# Fitting a minibinder to an SgcJ/EcaC family oxidoreductase

A tryptophan in a loop is the most distinctive residue at this site on an SgcJ/EcaC family oxidoreductase from Streptomyces antibioticus. It shares the surface with a tyrosine, a phenylalanine, a histidine and several charged side chains.

The target sequence: MNIDTADIKAIEAIVATAERTQRAKDAEGFLALFHPDALWTTAHGKVLIGFDAIAEFTRTVLPAANWDGDVTYEAIHIEFLRPDVAAVKIRQIYHATEGDSEGSPLYVMTKQADGTWLLHAGQNTEVRV

The starting design, an 80-residue minibinder: MKANFKNPEERKERKREIAYQILFIFSYGLRITPKDEELVEEFEELKGDDDDDDDSELGEEAERLIRYYLRRRRRRRRRR

Co-folded model of the target and the binder:
């Protein structure tokens, strides 16, 4: 399978936008990344099926967040399952004065007919020590 | 001793705000900080309303997370 550098850059841009919108508590900017049929599972195991469920959750929770932490998201591995489907391992570090929190989600991204990539699934996973 | 709210609707709103903040913390897998523990304690002080005061699925989820956290915290801290 030939890997297209433009696709890698698009996938990395989605991760960077997710980082930026989460840091800014920008619900609409984060939601703009999503496929309409997306699947999401939160770190505590809540299942959200479809854009409407994800949007309701995100619009409620993200703007209400009362934390001033710095967050970094890193795409640590991109695996093309098909030319238009990527499994992406993300390392999330949530920085806080009291200590960092780490997540290791799996994202699935799909390339649309017009060549754009969307976030199609996310499985958040808390790293425990 | 109860919180400083003058009317029941402010009290319910504050309780809901705390619940959603806790939901944010757990849904993102964040570590509970001492500031967050103060919010949990405030939530407990606001429990003067007996009935569930939030009909939304998100509100109910947050309430369950708070009860789960309090049970675990009690076991770790021991009570005298």
């Amino acid at each position: 399978m030939n890997i297209d550098t433009a696709d890698i850059k698009a996938i990395e841009a989605i991760v960077a936008t997710a980082e930026r919108t989460q840091r800014a508590k920008d619900a609409e900017g984060f939601l703009a990344l999503f496929h309409p049929d997306a699947l999401w599972t939160t770190a505590h195991g809540k299942v959200l099926i479809g854009f409407d469920a994800i949007a309701e959750f995100t619009r409620t929770v993200l703007p209400a967040a009362n934390w001033d932490g710095d967050v970094t998201y890193e795409a640590i591995h991109i695996e093309f399952l098909r030319p238009d489907v990527a499994a992406v391992k993300i390392r999330q570090i949530y920085h806080a004065t009291e200590g960092d929190s780490e997540g290791s989600p799996l994202y699935v991204m799909t390339k649309q007919a017009d060549g754009t990539w969307l976030l199609h699934a996310g499985q958040n996973t808390e790293v425990r020590v | 001793m109860k919180a400083n709210f003058k009317n029941p609707e402010e009290r319910k709103e504050r309780k809901r705000e705390i619940a959603y903040q806790i939901l944010f913390i757990f849904s993102y897998g964040l570590r509970i900080t001492p500031k967050d523990e103060e919010l949990v304690e405030e939530f407990e002080e606001l429990k003067g309303d007996d009935d569930d005061d939030d009909d939304s699925e998100l509100g109910e989820e947050a309430e369950r997370l708070i009860r789960y956290y309090l049970r675990r915290r009690r076991r770790r801290r021991r009570r005298r």

All structures and outcomes here come from computation, with nothing measured at the bench. Each trial mutates the running best, initially the starting design, and is compared with it. Mutated positions always belong to the binder.

## Trial 1

Problem: What happens with S to T at position 27, L to H at position 30 and R to S at position 31? S27, in helix 1, rests against target T42 and F57 and shares a backbone hydrogen bond with target A43. In the following loop, L30 touches target Y94, while R31 hydrogen-bonds to target D100 and S101.

Solution: The variant scores far below the running best. It has no reliable placement on the target, and the three effects cannot be separated.

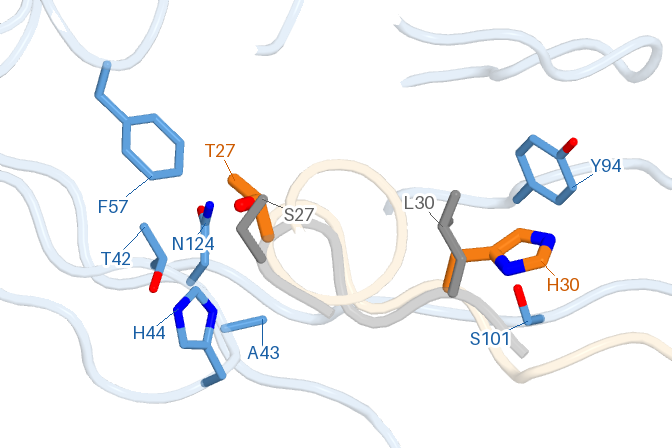
S to T at position 27 and L to H at position 30, with old side chains gray, new ones orange, and target residues including T42, F57 and Y94 blue. Each close-up shows one of several predicted models, with close polar atoms joined by dashes; the discussion ignores those that don't recur across predictions.

## Trial 2

Problem: How does S to R at position 27 fare alone, where serine sits against target T42, A43 and F57?

Solution: It is predicted to be strongly deleterious. The binder's position becomes uncertain, probably because arginine is too large for a spot where the two backbones meet.

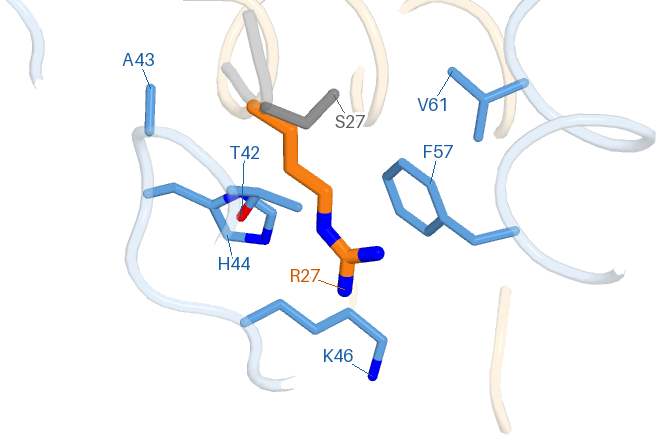
S to R at position 27, overlaid on the earlier pose beside target T42, A43 and F57.

## Trial 3

Problem: F24, in helix 1, lies against target V61, A65 and W67. What does F to Y at position 24 do?

Solution: The mutation is predicted to be neutral and is not kept. Tyrosine retains those contacts and adds target L62, suggesting that either aromatic ring suits this hydrophobic patch.

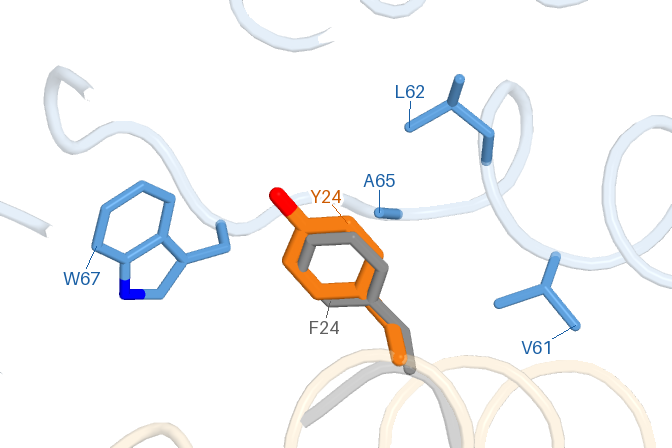
F to Y at position 24, with target V61, L62, A65 and W67.

## Trial 4

Problem: What follows from L to R at position 23, F to L at position 24 and E to S at position 61? L23, in helix 1, touches target F57 and V61, and F24 covers the patch around target W67. E61, in helix 3, hydrogen-bonds to target H44 and touches target K46.

Solution: Together they score far below the running best, and no dependable complex emerges. A buried charge, a missing ring or a lost hydrogen bond could each contribute.

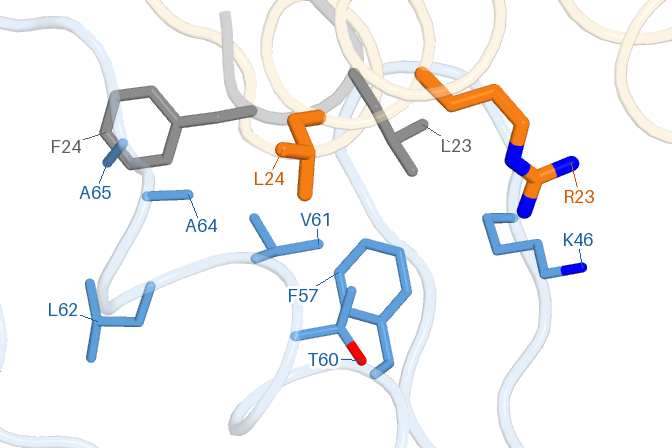
L to R at position 23 and F to L at position 24, near target F57, V61 and A65.

## Trial 5

Problem: R31 hydrogen-bonds to target D100 and S101, and E61 to target H44. L58, in helix 3, meets target K46, E56, F57 and T60. What about R to V at position 31, L to E at position 58 and E to Y at position 61?

Solution: This set is predicted to be highly deleterious, leaving the docking unresolved. Glutamate beside target E56 and F57 looks unfavorable, though its effect is not isolated.

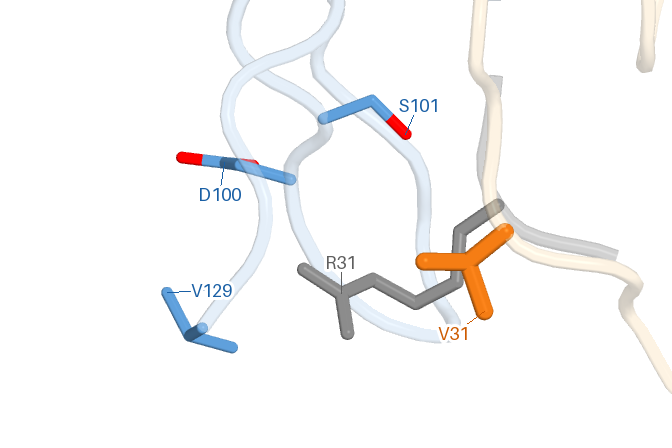
R to V at position 31, overlaid on the earlier pose with target D100, S101 and V129.

## Trial 6

Problem: What comes of F to Y at position 24, Y to N at position 28 and L to F at position 58? F24 faces the patch around target W67, and L58 the one around target F57. Y28, at the end of helix 1, hydrogen-bonds to target Q22 and leans on target Y94.

Solution: The variant scores far above the running best, and all three mutations carry forward. Y24 trades target V61 for L62, N28 gives up target Q22 but hydrogen-bonds to target Y94, and F58 keeps leucine's partners. Elsewhere, binder S27 gains a backbone hydrogen bond to target N124, while binder L23 loses contact with target F57.

The smaller asparagine may let the helix settle, and phenylalanine may fill its patch better. Y24 is neutral alone, which points toward the other mutations or their combination.

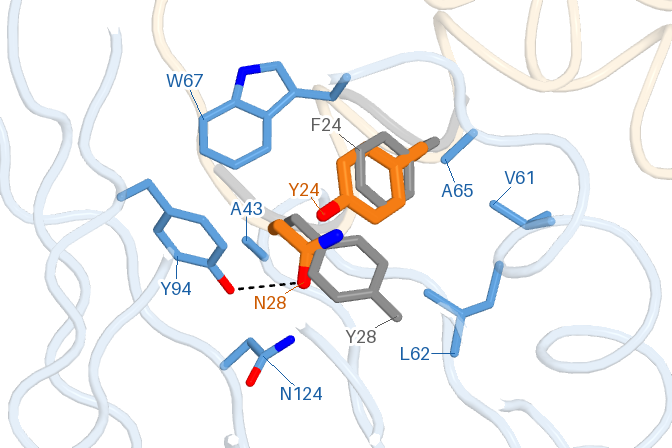
F to Y at position 24 and Y to N at position 28, with target L62, W67, Y94 and N124.

## Trial 7

Problem: Binder L30 now touches target W67 and Y94. Does L to I at position 30 matter?

Solution: It scores level with the running best, so leucine stays. Isoleucine meets the same rings, as expected of a similar hydrophobic side chain. Binder Q21 gains a hydrogen bond to the backbone of target W67, without evident benefit.

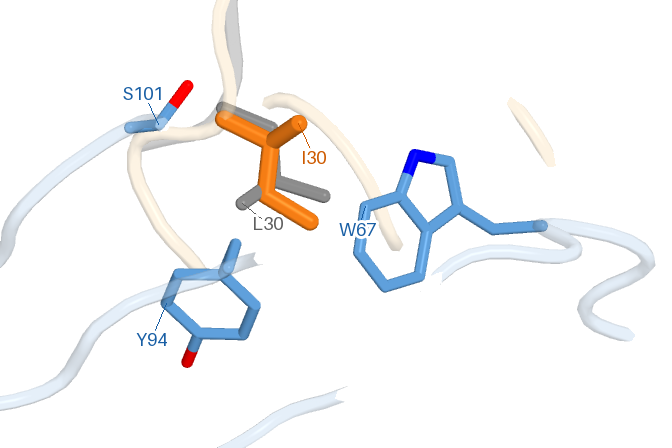
L to I at position 30, with target W67, Y94 and S101.

## Trial 8

Problem: What is the effect of S to A at position 27? Serine touches target T42 and F57, and its backbone hydrogen-bonds to target A43 and N124.

Solution: The change is predicted to be neutral, and serine remains. Alanine preserves all these contacts, so small size appears to matter more than the hydroxyl.

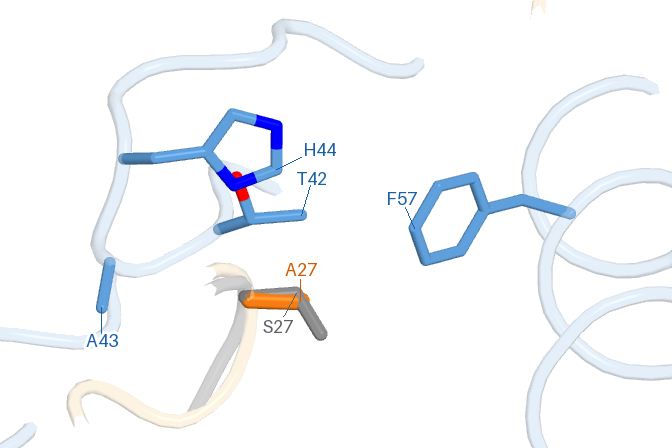
S to A at position 27, beside target T42, A43 and F57.

## Trial 9

Problem: G29, in the loop after helix 1, only grazes target A43, S101 and E126. How does G to K at position 29 fare?

Solution: Lysine scores far below the running best, with no trustworthy placement. The turn may depend on glycine's small size or backbone freedom.

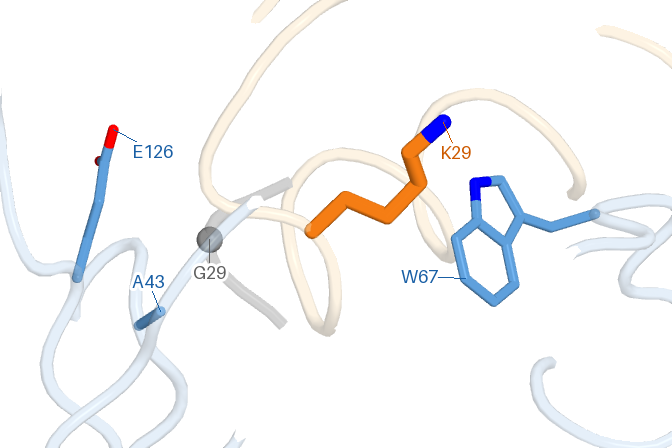
G to K at position 29, overlaid on the earlier pose near target A43, W67 and E126.

## Trial 10

Problem: N28 touches and hydrogen-bonds to target Y94. What does N to D at position 28 do?

Solution: It is predicted to be strongly deleterious, and the complex becomes uncertain. Aspartate has nearly the same shape, so the likely cost is partly burying a charge or losing a hydrogen-bond donor.

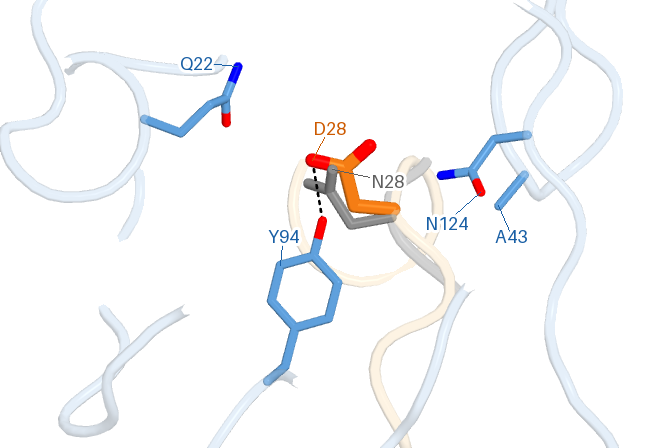
N to D at position 28, with target Q22, Y94 and N124.

## Trial 11

Problem: What about F to T at position 26, G to N at position 29 and R to Q at position 72? F26, in helix 1, rests on target H44, G29 skims the surface, and R72, in helix 3, lies near the like charge of target R128.

Solution: The trio scores far below the running best. Yet T26 adds a backbone hydrogen bond with target H44, N29 hydrogen-bonds to target Q92, S101 and E126, and Q72 removes the charge pairing. These contacts do not explain the drop; strain from replacing glycine might.

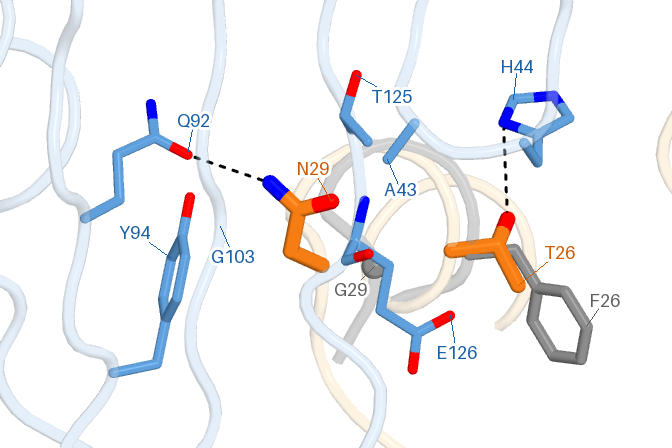
F to T at position 26 and G to N at position 29, with target H44, Q92, Y94 and E126.

## Trial 12

Problem: S27 sits against target T42 and F57, while N28 and E61 hydrogen-bond to target Y94 and H44, respectively. What happens with S to E at position 27, N to T at position 28 and E to S at position 61?

Solution: A strongly deleterious effect is predicted, with no settled binding mode. Glutamate may crowd position 27, as arginine seems to, but the other mutations could also contribute.

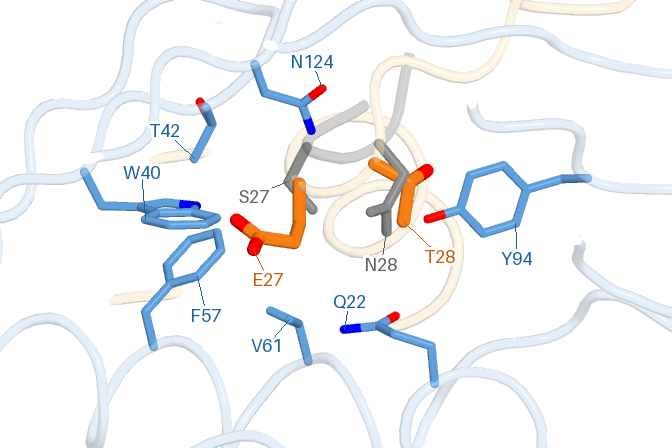
S to E at position 27 and N to T at position 28, near target T42, F57 and Y94.

## Trial 13

Problem: F58 lies against target K46, E56, F57 and T60. What does F to Y at position 58 change?

Solution: The variant scores about the same as the running best and is set aside. Tyrosine keeps those partners and hydrogen-bonds to the backbone of target F57, perhaps just repaying the cost of taking its hydroxyl out of water.

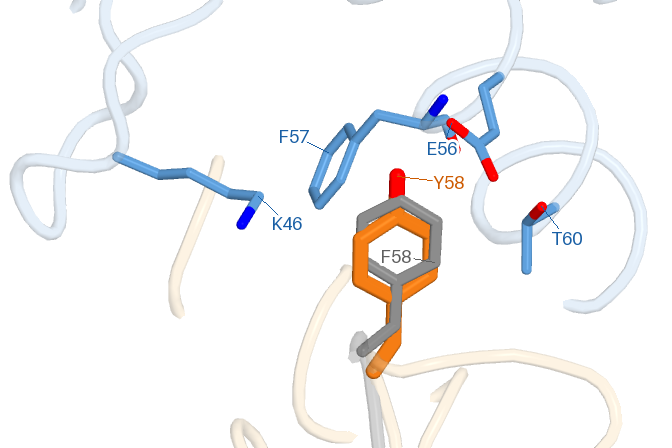
F to Y at position 58, with target K46, E56, F57 and T60.

## Trial 14

Problem: How do K to R at position 35, E to Y at position 57 and L to K at position 65 fare? K35, in helix 2, forms a salt bridge with target D68. In helix 3, E57 forms another with target K46, and L65 touches target H44.

Solution: They score far below the running best, and the new contacts cannot be read reliably. Removing an acid and adding a lysine may make helix 3 a poorer match for target K46.

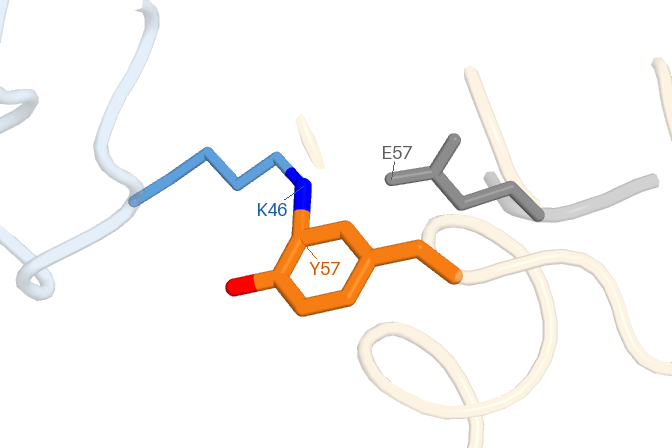
E to Y at position 57, beside target K46.

## Trial 15

Problem: G59, in helix 3, has no lasting contact with the target. What comes of G to V at position 59?

Solution: The mutation is predicted to be beneficial and joins the running best. Valine makes no steady target contact either, so contacts do not explain the gain. Replacing a flexible glycine may steady the helix that carries binder F58.

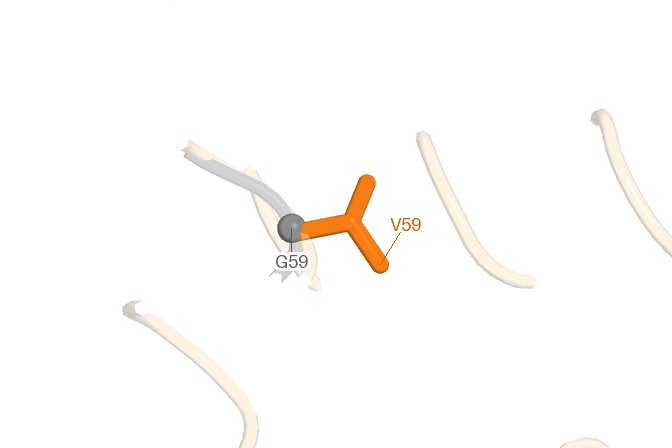
G to V at position 59, with no target residue near enough to draw.

## Trial 16

Problem: In the binder's loop, G29 brushes the target, L30 meets target W67 and Y94, and T33 touches target E98. What follows from G to M at position 29, L to F at position 30 and T to E at position 33?

Solution: The result scores far below the running best. M29 takes over target W67 and Y94, F30 shifts to target A43, T125 and E126, and E33 moves to target A96. Binder R31 loses its hydrogen bond to target S101. The loop seems to rearrange into a poorer fit.

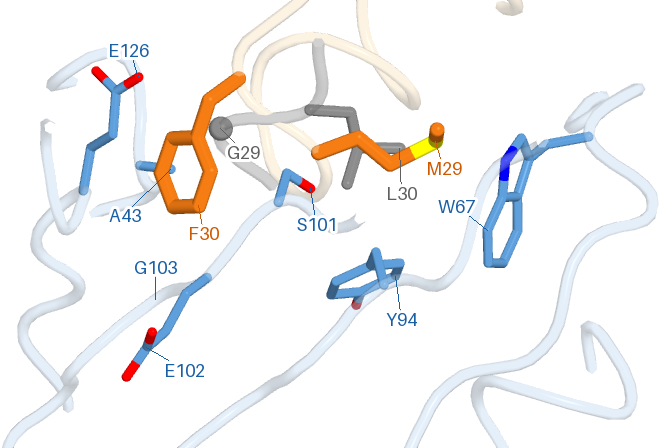
G to M at position 29 and L to F at position 30, with target A43, W67, Y94 and E126.

## Trial 17

Problem: In the running best, L23 touches target F57 and V61. What does L to K at position 23 do?

Solution: Lysine is predicted to be highly deleterious, and no convincing complex forms. These nonpolar neighbors probably cannot accommodate a charge, which also fits the arginine variant in trial 4.

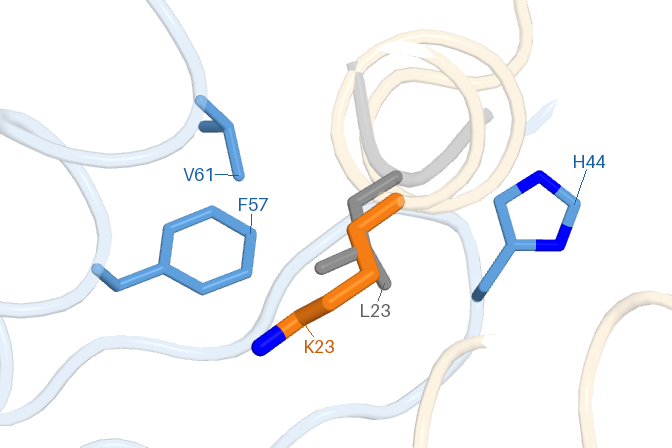
L to K at position 23, with target H44, F57 and V61.

## Trial 18

Problem: How does G to P at position 29 fare, where glycine lightly touches target A43, S101 and E126?

Solution: Proline scores far below the running best and leaves the placement in doubt. Its ring may forbid the backbone shape this turn needs.

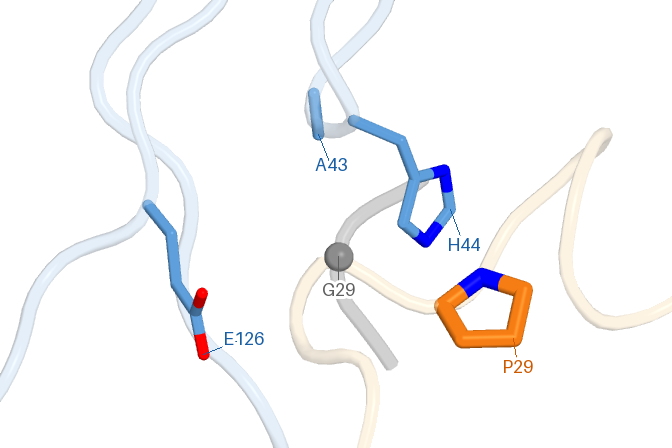
G to P at position 29, near target A43, H44 and E126.

## The overall best design

The final sequence: MKANFKNPEERKERKREIAYQILYIFSNGLRITPKDEELVEEFEELKGDDDDDDDSEFVEEAERLIRYYLRRRRRRRRRR

This design scores far above the start and has a confidently predicted interface. It carries F to Y at position 24, Y to N at position 28, L to F at position 58 and G to V at position 59.

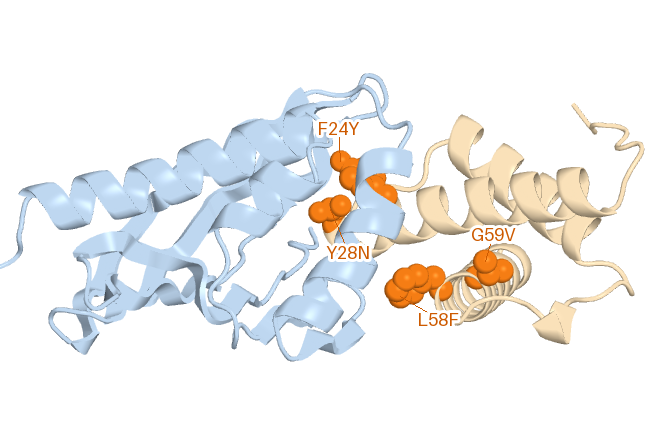
The final complex, with the target pale blue, the binder pale orange and the side chains that differ from the start as orange spheres.

## What this target wants

The predictions favor hydrophobic side chains over the target's nonpolar patches. That means leucine at binder position 23 against target F57 and V61, an aromatic ring at 24 against target W67, and leucine or isoleucine at 30 against target W67 and Y94. At 58, phenylalanine and tyrosine do about equally well.

Where helix 1 ends, they favor a compact fit: serine or alanine at 27, uncharged asparagine at 28 facing target Y94, and glycine at 29. In helix 3, valine is preferred to glycine at 59. The best design also keeps E57 and E61 near target K46, F26 and L65 on target H44, and R31 against target D100 and S101, although these positions are only tested in combinations.

The predictions argue against lysine at 23, aspartate at 28, long charged side chains at 27 and every tested replacement of glycine at 29. An extra hydrogen bond, on its own, is no assurance of stronger predicted binding.